Client: The target is the bacterial UPF0102 protein ENI55_00915: MRFGRRAELLAALSLMLKGYRILRRRFKTSTGEIDLIARRGRLLIAVEVKARQTLGQAAEAVTPGQRARIVRALEVFIAARPDCARMDIRFDVMAVRPRCWPVHLKDAWRPDA

The starting antibody Fv, numbered sequentially along each chain, is: VH: QVQLQESGPGLVKPSETLSLTCTVSGFSLSDDDAHWVRQAPGKGLEWLGVIGDDGETDYNTPFTSRLTISVDTSKNQFSLKLSSVTAADTAVYYCAREWIFFLDHWGQGTLVTVSS VL: EIVLTQSPDFQSVTPKEKVTITCRASQSVEVILHWYQQKPDQSPKLLIKHAKLLESGIPSRFSGSGSGTDFTLTINSLEAEDAATYYCQQSSSDTWTFGQGTKLEIK

Predicted complex (target, then binder):
């Protein structure tokens, strides 16, 4: 099993242990993709998972172009799910290094206005 | 709706190759890992192996020389080949989907009997 | 290989009673241990994921606990439909393993 796949699954497990429900993994659209989509109560999060990186490196690795693609993909996800229409939205980053538990940066960035 | 369905011959002769196919719907094998598990009559569950979305496999140690798992993502099918079978390989064979380190959906299983 | 040893192998149980099944791992699996139910002639069904998280659609009389090497599945107020074989399973390592199973029968 490649480390990148295991890293994503460990990040998902970490979220589940914090009370999130994982709604989708590897959500892909023609214009963007999201590593993990999860909810906890009225909060809907889109999470970018960065393998083999520190949290600082992972936060910097989500470029403005990637952010735009994540936003468009999440809009597609929400459009297909009426139960998500009124949820609060947050964009997080998680960094997973070998033999380390995932590190979670909540509210890592916000969409441009 | 996530569904998995095993198919293949129910009878295989000793020393030949057991070959099964799992057809999946409600999810894509390009996105999720898929597993084979078997259960000999009256016995417990035995994990055989997994194929990932990238085609990489992991096999249970006793089967590394005899087992091949492969995937055809265009058909949403994955397969199992187990060579050089003996009566000990008689079992119900299940395919199953992995979500987050666990198997949340299973096929109904197919009995394969190894007999002359 | 991580060996999972369940106890007991078999138990004859009375409806409405509390049932406890244990799973002991040969080395720590942290919380990456799951419980499945299998009724005769049926596929296994996921009950509990990651030691204590109840799968959607599973009755609340089922619960799980534990971490590391010692895990417990509890059925609080057994019902007749709970007669089945129960398996623990770990996916902490690249080689997945199941416990040998615990069969519950109704008296």
């Amino acid at each position: 099993m490649r480390f990148g796949r295991r890293a994503e699954l460990l990040a998902a497990l970490s979220l589940m242990l914090k009370g999130y429900r994982i709604l989708r993994r590897r959500f892909k659209t023609s214009t963007g993709e999201i590593d993990l989509i999860a909810r906890r109560g009225r909060l809907l999060i889109a999470v970018e998972v960065k393998a083999r990186q520190t949290l600082g490196q992972a936060a910097e690795a989500v470029t403005p172009g990637q952010r735009a693609r994540i936003v468009r993909a999440l809009e597609v996800f929400i459009a297909a799910r009426p139960d998500c229409a009124r949820m609060d939205i947050r964009f997080d980053v998680m960094a997973v290094r070998p033999r380390c538990w995932p590190v979670h940066l909540k509210d890592a960035w916000r969409p441009d206005a | 709706q996530v569904q998995l369905q095993e198919s293949g011959p129910g009878l295989v002769k000793p020393s030949e190759t057991l070959s099964l196919t799992c057809t999946v719907s409600g999810f894509s094998l390009s996105d999720d890992d898929a597993h084979w598990v078997r259960q000999a009559p009256g016995k417990g569950l035995e994990w055989l192996g997994v194929i990932g979305d990238d085609g990489e496999t992991d096999y249970n140690t006793p089967f590394t020389s005899r087992l091949t798992i492969s995937v055809d993502t265009s058909k949403n099918q994955f397969s199992l080949k187990l060579s050089s079978v003996t009566a000990a390989d008689t079992a119900v064979y299940y395919c199953a989907r992995e979500w987050i380190f666990f198997l949340d959906h299973w096929g109904q299983g197919t009995l394969v009997t190894v007999s002359s | 290989e991580i060996v999972l040893t369940q106890s007991p192998d078999f138990q004859s149980v009375t409806p409405k009673e509390k049932v406890t099944i244990t799973c002991r791992a040969s080395q720590s699996v942290e919380v990456i241990l799951h419980w499945y139910q299998q009724k005769p002639d049926q596929s296994p069904k996921l009950l509990i994921k990651h030691a204590k998280l109840l799968e959607s659609g599973i009755p609340s009389r089922f619960s799980g606990s534990g971490s590391g090497t010692d895990f417990t599945l509890t059925i609080n107020s057994l019902e007749a439909e709970d007669a089945a074989t129960y398996y623990c399973q770990q996916s902490s390592s690249d080689t997945w393993t199941f416990g040998q199973g615990t069969k519950l029968e109704i008296k």

Consultant: Every structure and effect on binding here is a computed prediction, not a measurement.

Client: True or false: VH I51V/VL L53V makes the Fv a weaker binder.

Consultant: True, predicted binding weakens. VL L53 in CDR-L2 rests against target M16. The shorter valine loses that contact, and VL K49 also lets go of M16. VH 51 has no steady contact with either side chain, so lost packing is the likelier cause, though the changes come together.

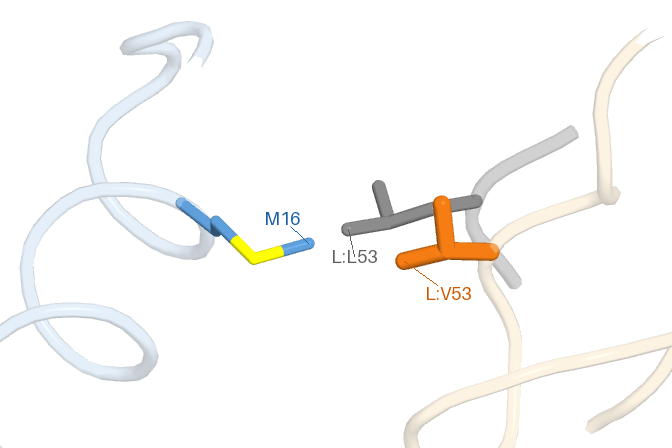
VL L53V is shown beside target M16, with the old side chain gray, the new one orange and the target blue. Dashes in these pictures mark polar contacts in a single prediction; only those that persist from model to model count as bonds in the text.

Client: Does VH W99Y/I100L make the starting design stick better?

Consultant: No, predicted binding is far worse. In CDR-H3, VH W99 lies against target strand residues I22, R24 and R25, while VH I100 meets target A12, L13, M16 and R25. A smaller ring and different branching may spoil that fit, but the candidate cannot be placed reliably, so its contacts are unknown.

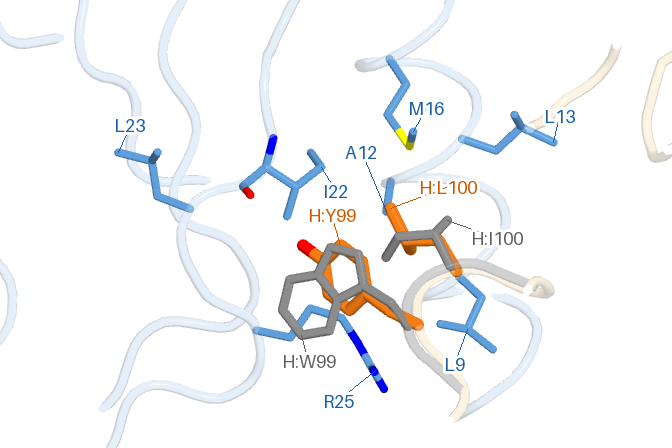
VH W99Y/I100L is laid onto the earlier pose, near target L13, M16, I22 and R25.

Client: Is VH D31R/F101R neutral for binding?

Consultant: No, it is predicted to be highly detrimental. VH D31 forms a salt bridge with target K28, and VH F101 nestles against R6, L9, L10 and L13 on the target helix. No dependable pose emerges afterward. Arginine plausibly suits neither the positive lysine nor the leucine patch, but either change could dominate.

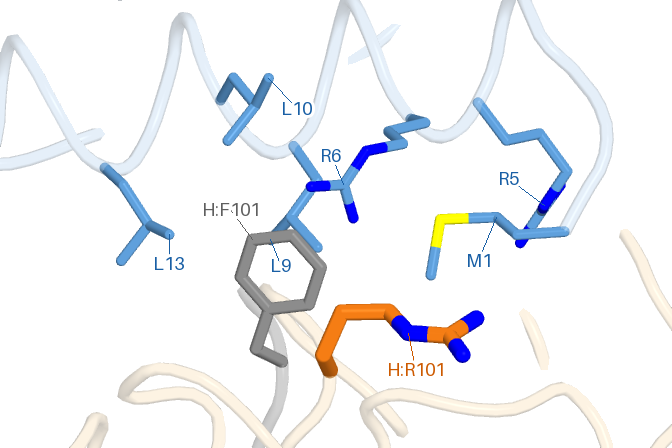
VH F101R appears with target R6, L9, L10 and L13.

Client: True or false: VL D94R weakens binding.

Consultant: False, modelled binding strengthens, making this the best design so far. VL D94 in CDR-L3 only grazes target M1 and R6, and the arginine holds no steady contact. Elsewhere, VH V50 gains packing against target R2. The benefit may be indirect, since the arginine's own contacts do not explain it.

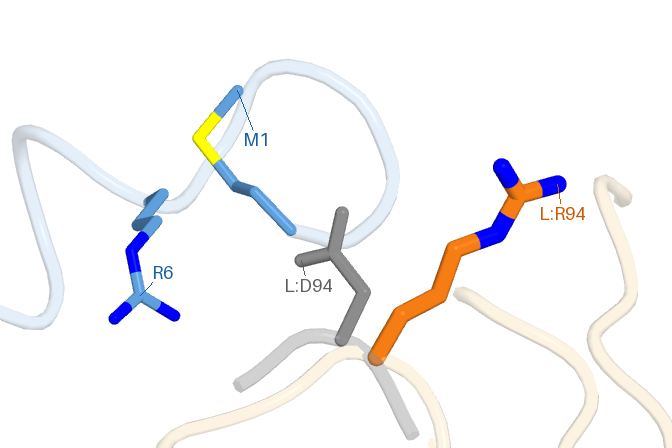
VL D94R is shown near target M1 and R6.

Client: Does adding VH D58G/VL V31L improve the grip?

Consultant: No, the expected grip is worse. Glycine removes the faint contact of VH D58 with target R2, while VL 31 still only brushes target L17. VL L53 picks up that leucine, but VH V50, W99 and F101 lose target R2, R24 and L13 respectively. Those scattered losses may outweigh the gain.

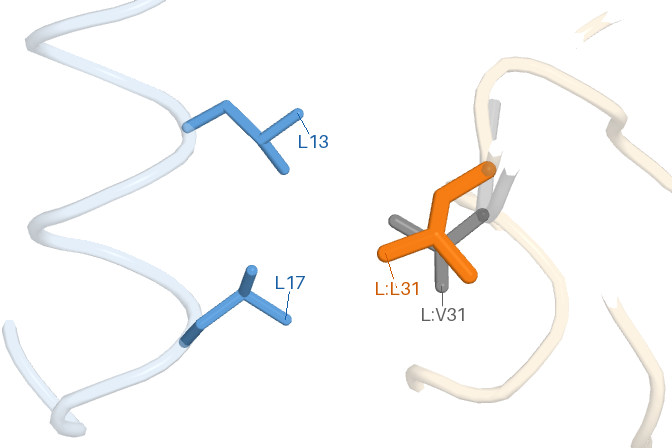
VL V31L appears beside target L13 and L17.

Client: Is VL L53V/W96N a neutral change?

Consultant: No, it harms predicted binding. Valine at VL 53 again loses target M16, although VH I100 gains target I22. Neither residue at VL 96 steadily touches the target. The repeated loss suggests that leucine's reach matters, though removing the tryptophan could also disturb the Fv's own packing.

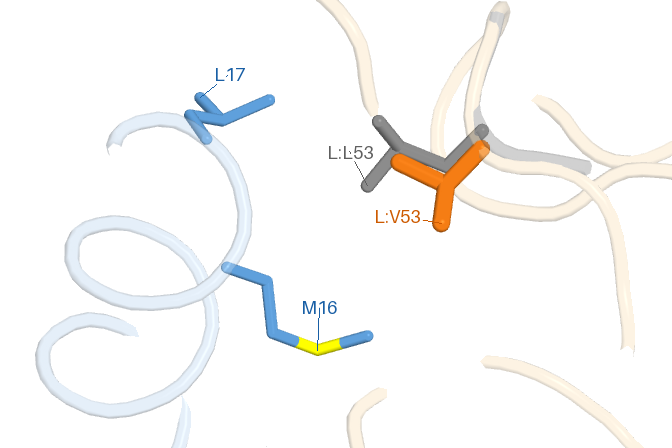
VL L53V is drawn with target M16 and L17.

Client: True or false: VH G52F/VL I32Y gives a weaker binder.

Consultant: False; computed binding barely shifts, and the pair is not kept. The phenylalanine in CDR-H2 adds packing against target R2 and R5, while VL 32 retains target L13. The pose moves: VH D31 gains target R26, but VH D33 and V50 lose target R2, and VH F101 loses target R6. Gains and losses may cancel.

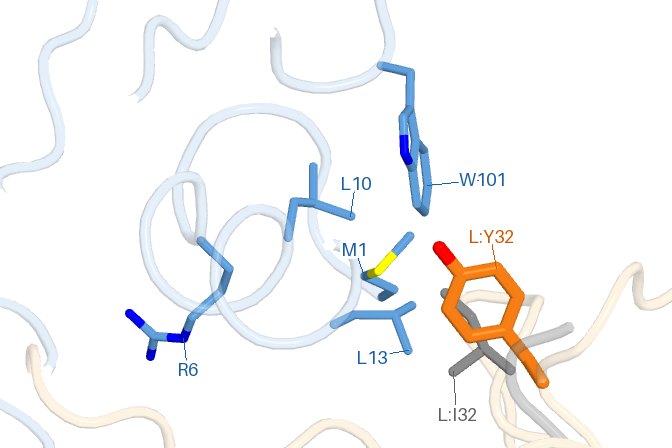
VL I32Y is shown among target residues including R6, L10 and L13.

Client: Does VH D33W/VL H50L help the Fv stick?

Consultant: No, it makes predicted binding far worse, leaving no trustworthy pose. VH D33 in CDR-H1 forms a salt bridge with target R2, which tryptophan cannot replace. VL H50 in CDR-L2 sits against target L13 and M16. This pair alone cannot show which matters more.

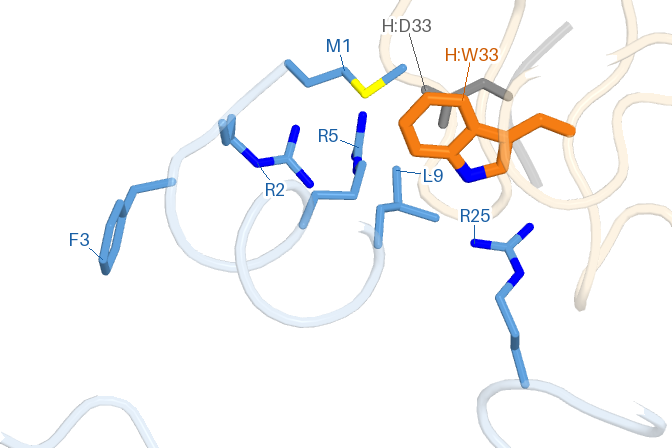
VH D33W appears near target R2, R5, L9 and R25.

Client: Is VH V50Y neutral as far as binding goes?

Consultant: Yes, it is about neutral in the prediction, and is not carried forward. Valine's packing against target R2 gives way to glancing contacts with target M1 and R5. VH E56 gains target M1, and VH D31 pairs with target R24. However, VH D33 and D53 lose salt bridges to target R2 and R5, and VH F101 loses target R6. It looks like an even trade.

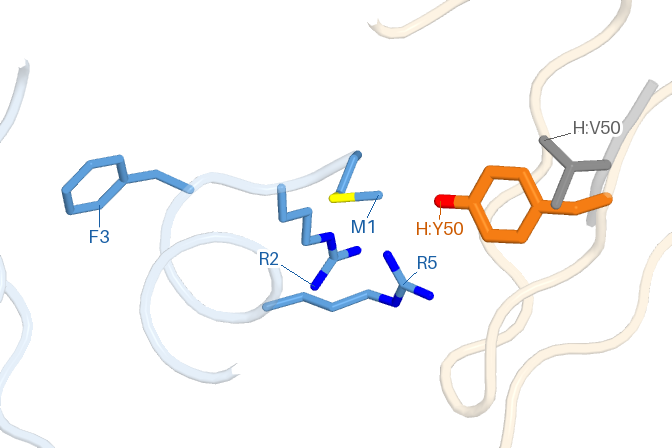
VH V50Y is drawn with target M1, R2, F3 and R5.

Client: True or false: VL H50L alone weakens binding.

Consultant: True, predicted binding becomes far weaker. Histidine lies against target L13 and M16, whereas with leucine the Fv has no reliable placement. Hydrophobicity alone seems insufficient here; the flat ring or its polarity may matter. This change could account for the earlier drop alongside VH D33W, whose own effect stays unknown.

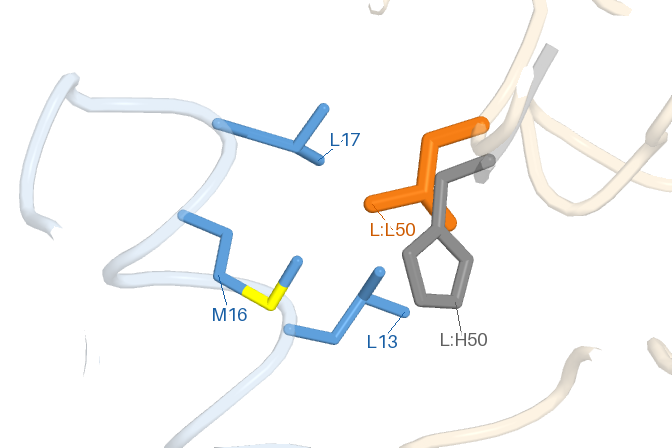
VL H50L is shown beside target L13, M16 and L17.

Client: Does VH G52Y/VL L33F make the Fv hold on better?

Consultant: Yes, it improves modelled binding, and both changes join VL D94R in the best design so far. Where glycine has no steady contact, VH Y52 meets target M1 and R5, and nearby VH D54 gains salt bridges to target R2 and R5. VH D33 and V50 give up target R2, and VH F101 loses target R6. The new ring and charge pairs plausibly help, but VL L33F, without steady target contact before or after, could contribute indirectly.

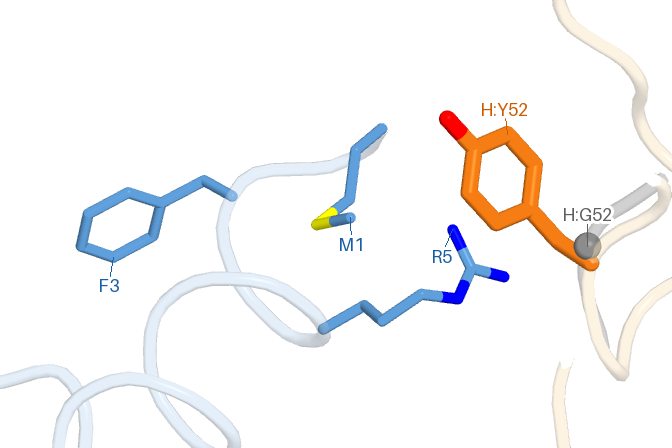
VH G52Y appears with target M1, F3 and R5.

Client: Is VH W99F neutral on that background?

Consultant: No, it is predicted to be detrimental. Phenylalanine keeps target I22 and R25 but loses R24, even as VH I100 gains target I22. Tryptophan's larger ring system probably covers this strand more fully.

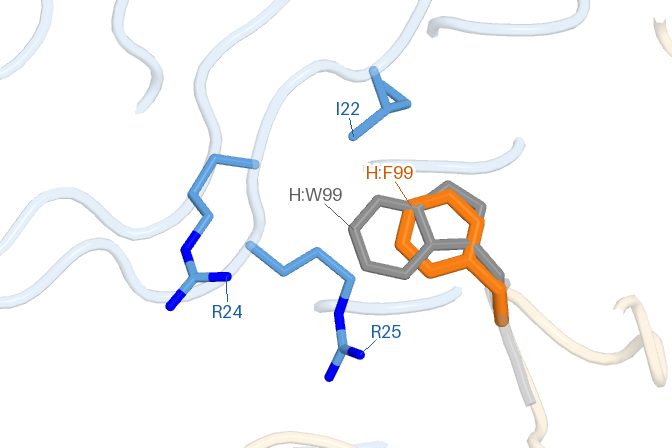
VH W99F is shown against target I22, R24 and R25.

Client: True or false: VH W99Q makes a weaker binder.

Consultant: True, expected binding falls. Of tryptophan's contacts with target I22, R24 and R25, glutamine keeps just a light touch on R25. VH D54 also loses its bridge to target R5, VH F101 loses target L13, and VL H50 loses target M16. Together with the phenylalanine result, this suggests that the site needs a broad aromatic face.

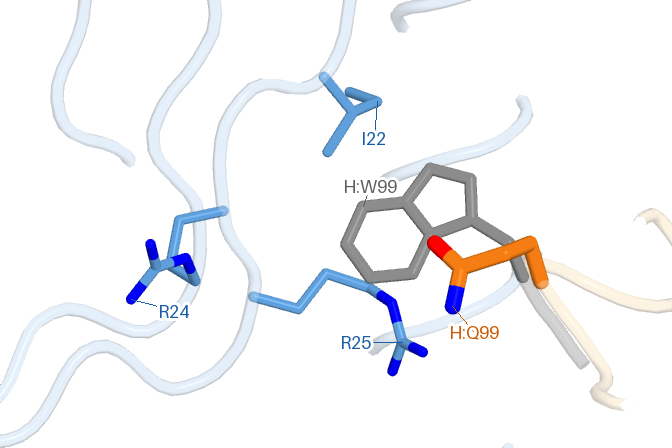
VH W99Q is drawn beside target I22, R24 and R25.

Client: Does VH D32S/VL R94D make it stick better?

Consultant: Yes, predicted binding improves greatly, giving a new best design so far. Serine gives up the salt bridge from VH D32 to target R25. At VL 94, arginine by now skims target M1, whereas the restored aspartate presses against it and hydrogen bonds to its backbone. VH E56 also gains packing against target R2. Since arginine is favored earlier, the preference at VL 94 may depend on the surrounding changes, but neither change here can take sole credit.

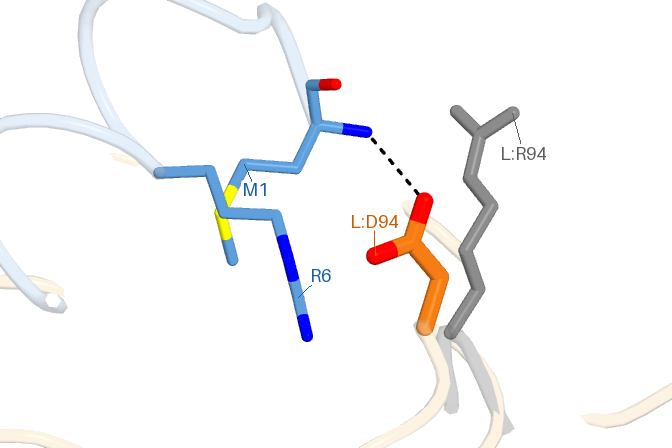
VL R94D appears near target M1 and R6.

Client: Is VH D33K/F102W a neutral change?

Consultant: No, computed binding suffers badly. VH D33 lightly contacts target R5 and R25, and VH F102 leans on target M16. Lysine could be repelled by those arginines, and tryptophan could crowd the methionine, but there is no credible pose to support either idea.

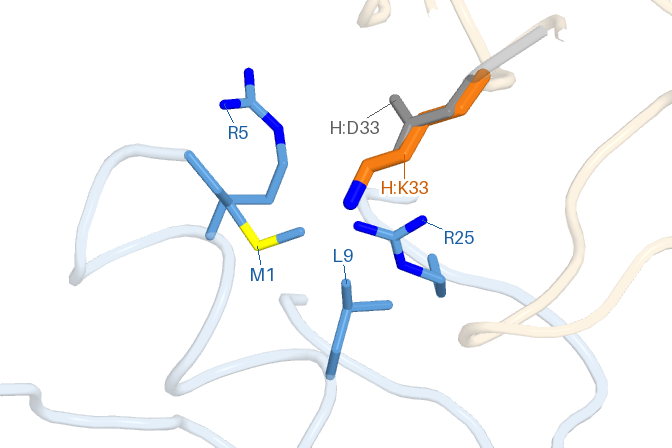
VH D33K is laid onto the earlier pose, with target M1, R5, L9 and R25.

Client: True or false: VL D94Y weakens the hold on the target.

Consultant: True, the predicted hold weakens. Tyrosine lies against target R2 and R6 but forfeits aspartate's packing and backbone hydrogen bond with target M1. VH D58 gains a bridge to target R2 and VH F101 regains target R6, yet VH Y52 loses target M1, and VH D53 and D54 lose bridges to target R5 and R2. Aspartate seems to support the network around the target's N-terminus better in this background.

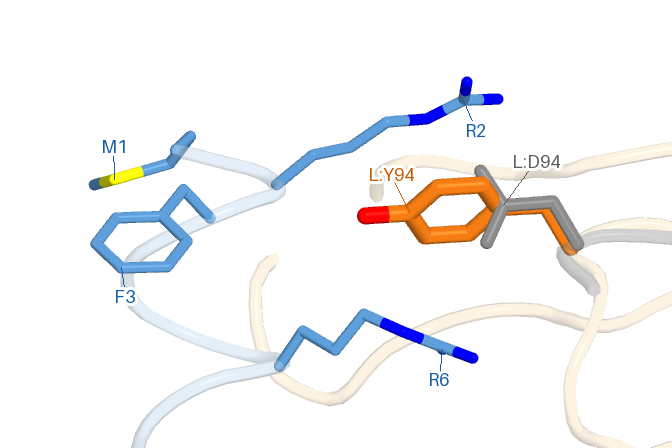
VL D94Y is shown with target M1, R2, F3 and R6.

Client: Which design is best overall?

Consultant: The one with VH D32S/G52Y and VL L33F, with VL 94 back at aspartate. Its interface is confidently modelled, and its predicted binding is far better than the starting design's: VH: QVQLQESGPGLVKPSETLSLTCTVSGFSLSDSDAHWVRQAPGKGLEWLGVIYDDGETDYNTPFTSRLTISVDTSKNQFSLKLSSVTAADTAVYYCAREWIFFLDHWGQGTLVTVSS VL: EIVLTQSPDFQSVTPKEKVTITCRASQSVEVIFHWYQQKPDQSPKLLIKHAKLLESGIPSRFSGSGSGTDFTLTINSLEAEDAATYYCQQSSSDTWTFGQGTKLEIK

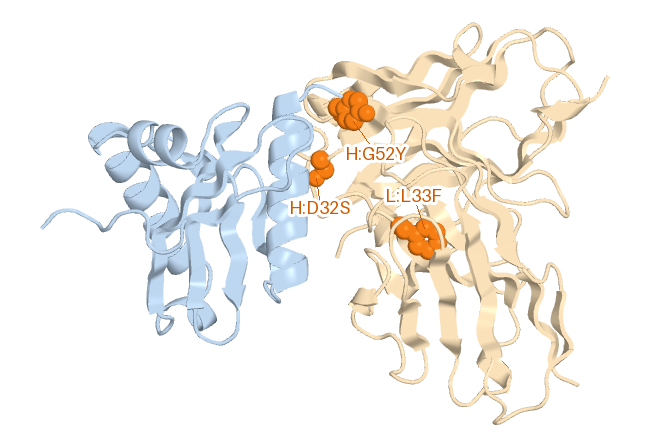
The final complex shows the target in pale blue and the binder in pale orange, with side chains that differ from the start as orange spheres.

Client: What does this target want from a binder?

Consultant: The predictions favor a closely fitted hydrophobic center: tryptophan at VH 99 across target I22, R24 and R25, with VH I100, F101 and F102 along the target helix from L9 to M16. VL I32, K49, H50 and L53 complete the packing around target L13 and M16, with the clearest evidence for the histidine.

Around that center, they favor acidic side chains facing the target's arginines: VH D53, D54 and E56 toward target R2, R5 and R26, and VH D31 toward target R24. VH Y52, VH D58 and VL D94 hold target M1. Not every salt bridge is needed, as serine at VH 32 shows.

They argue against shrinking VH W99, putting leucine at VL 50 or placing tyrosine at VL 94. Shortening VL L53 and adding positive charge at VH 31, 33 or 101 also look unfavorable, though that evidence comes only from paired changes.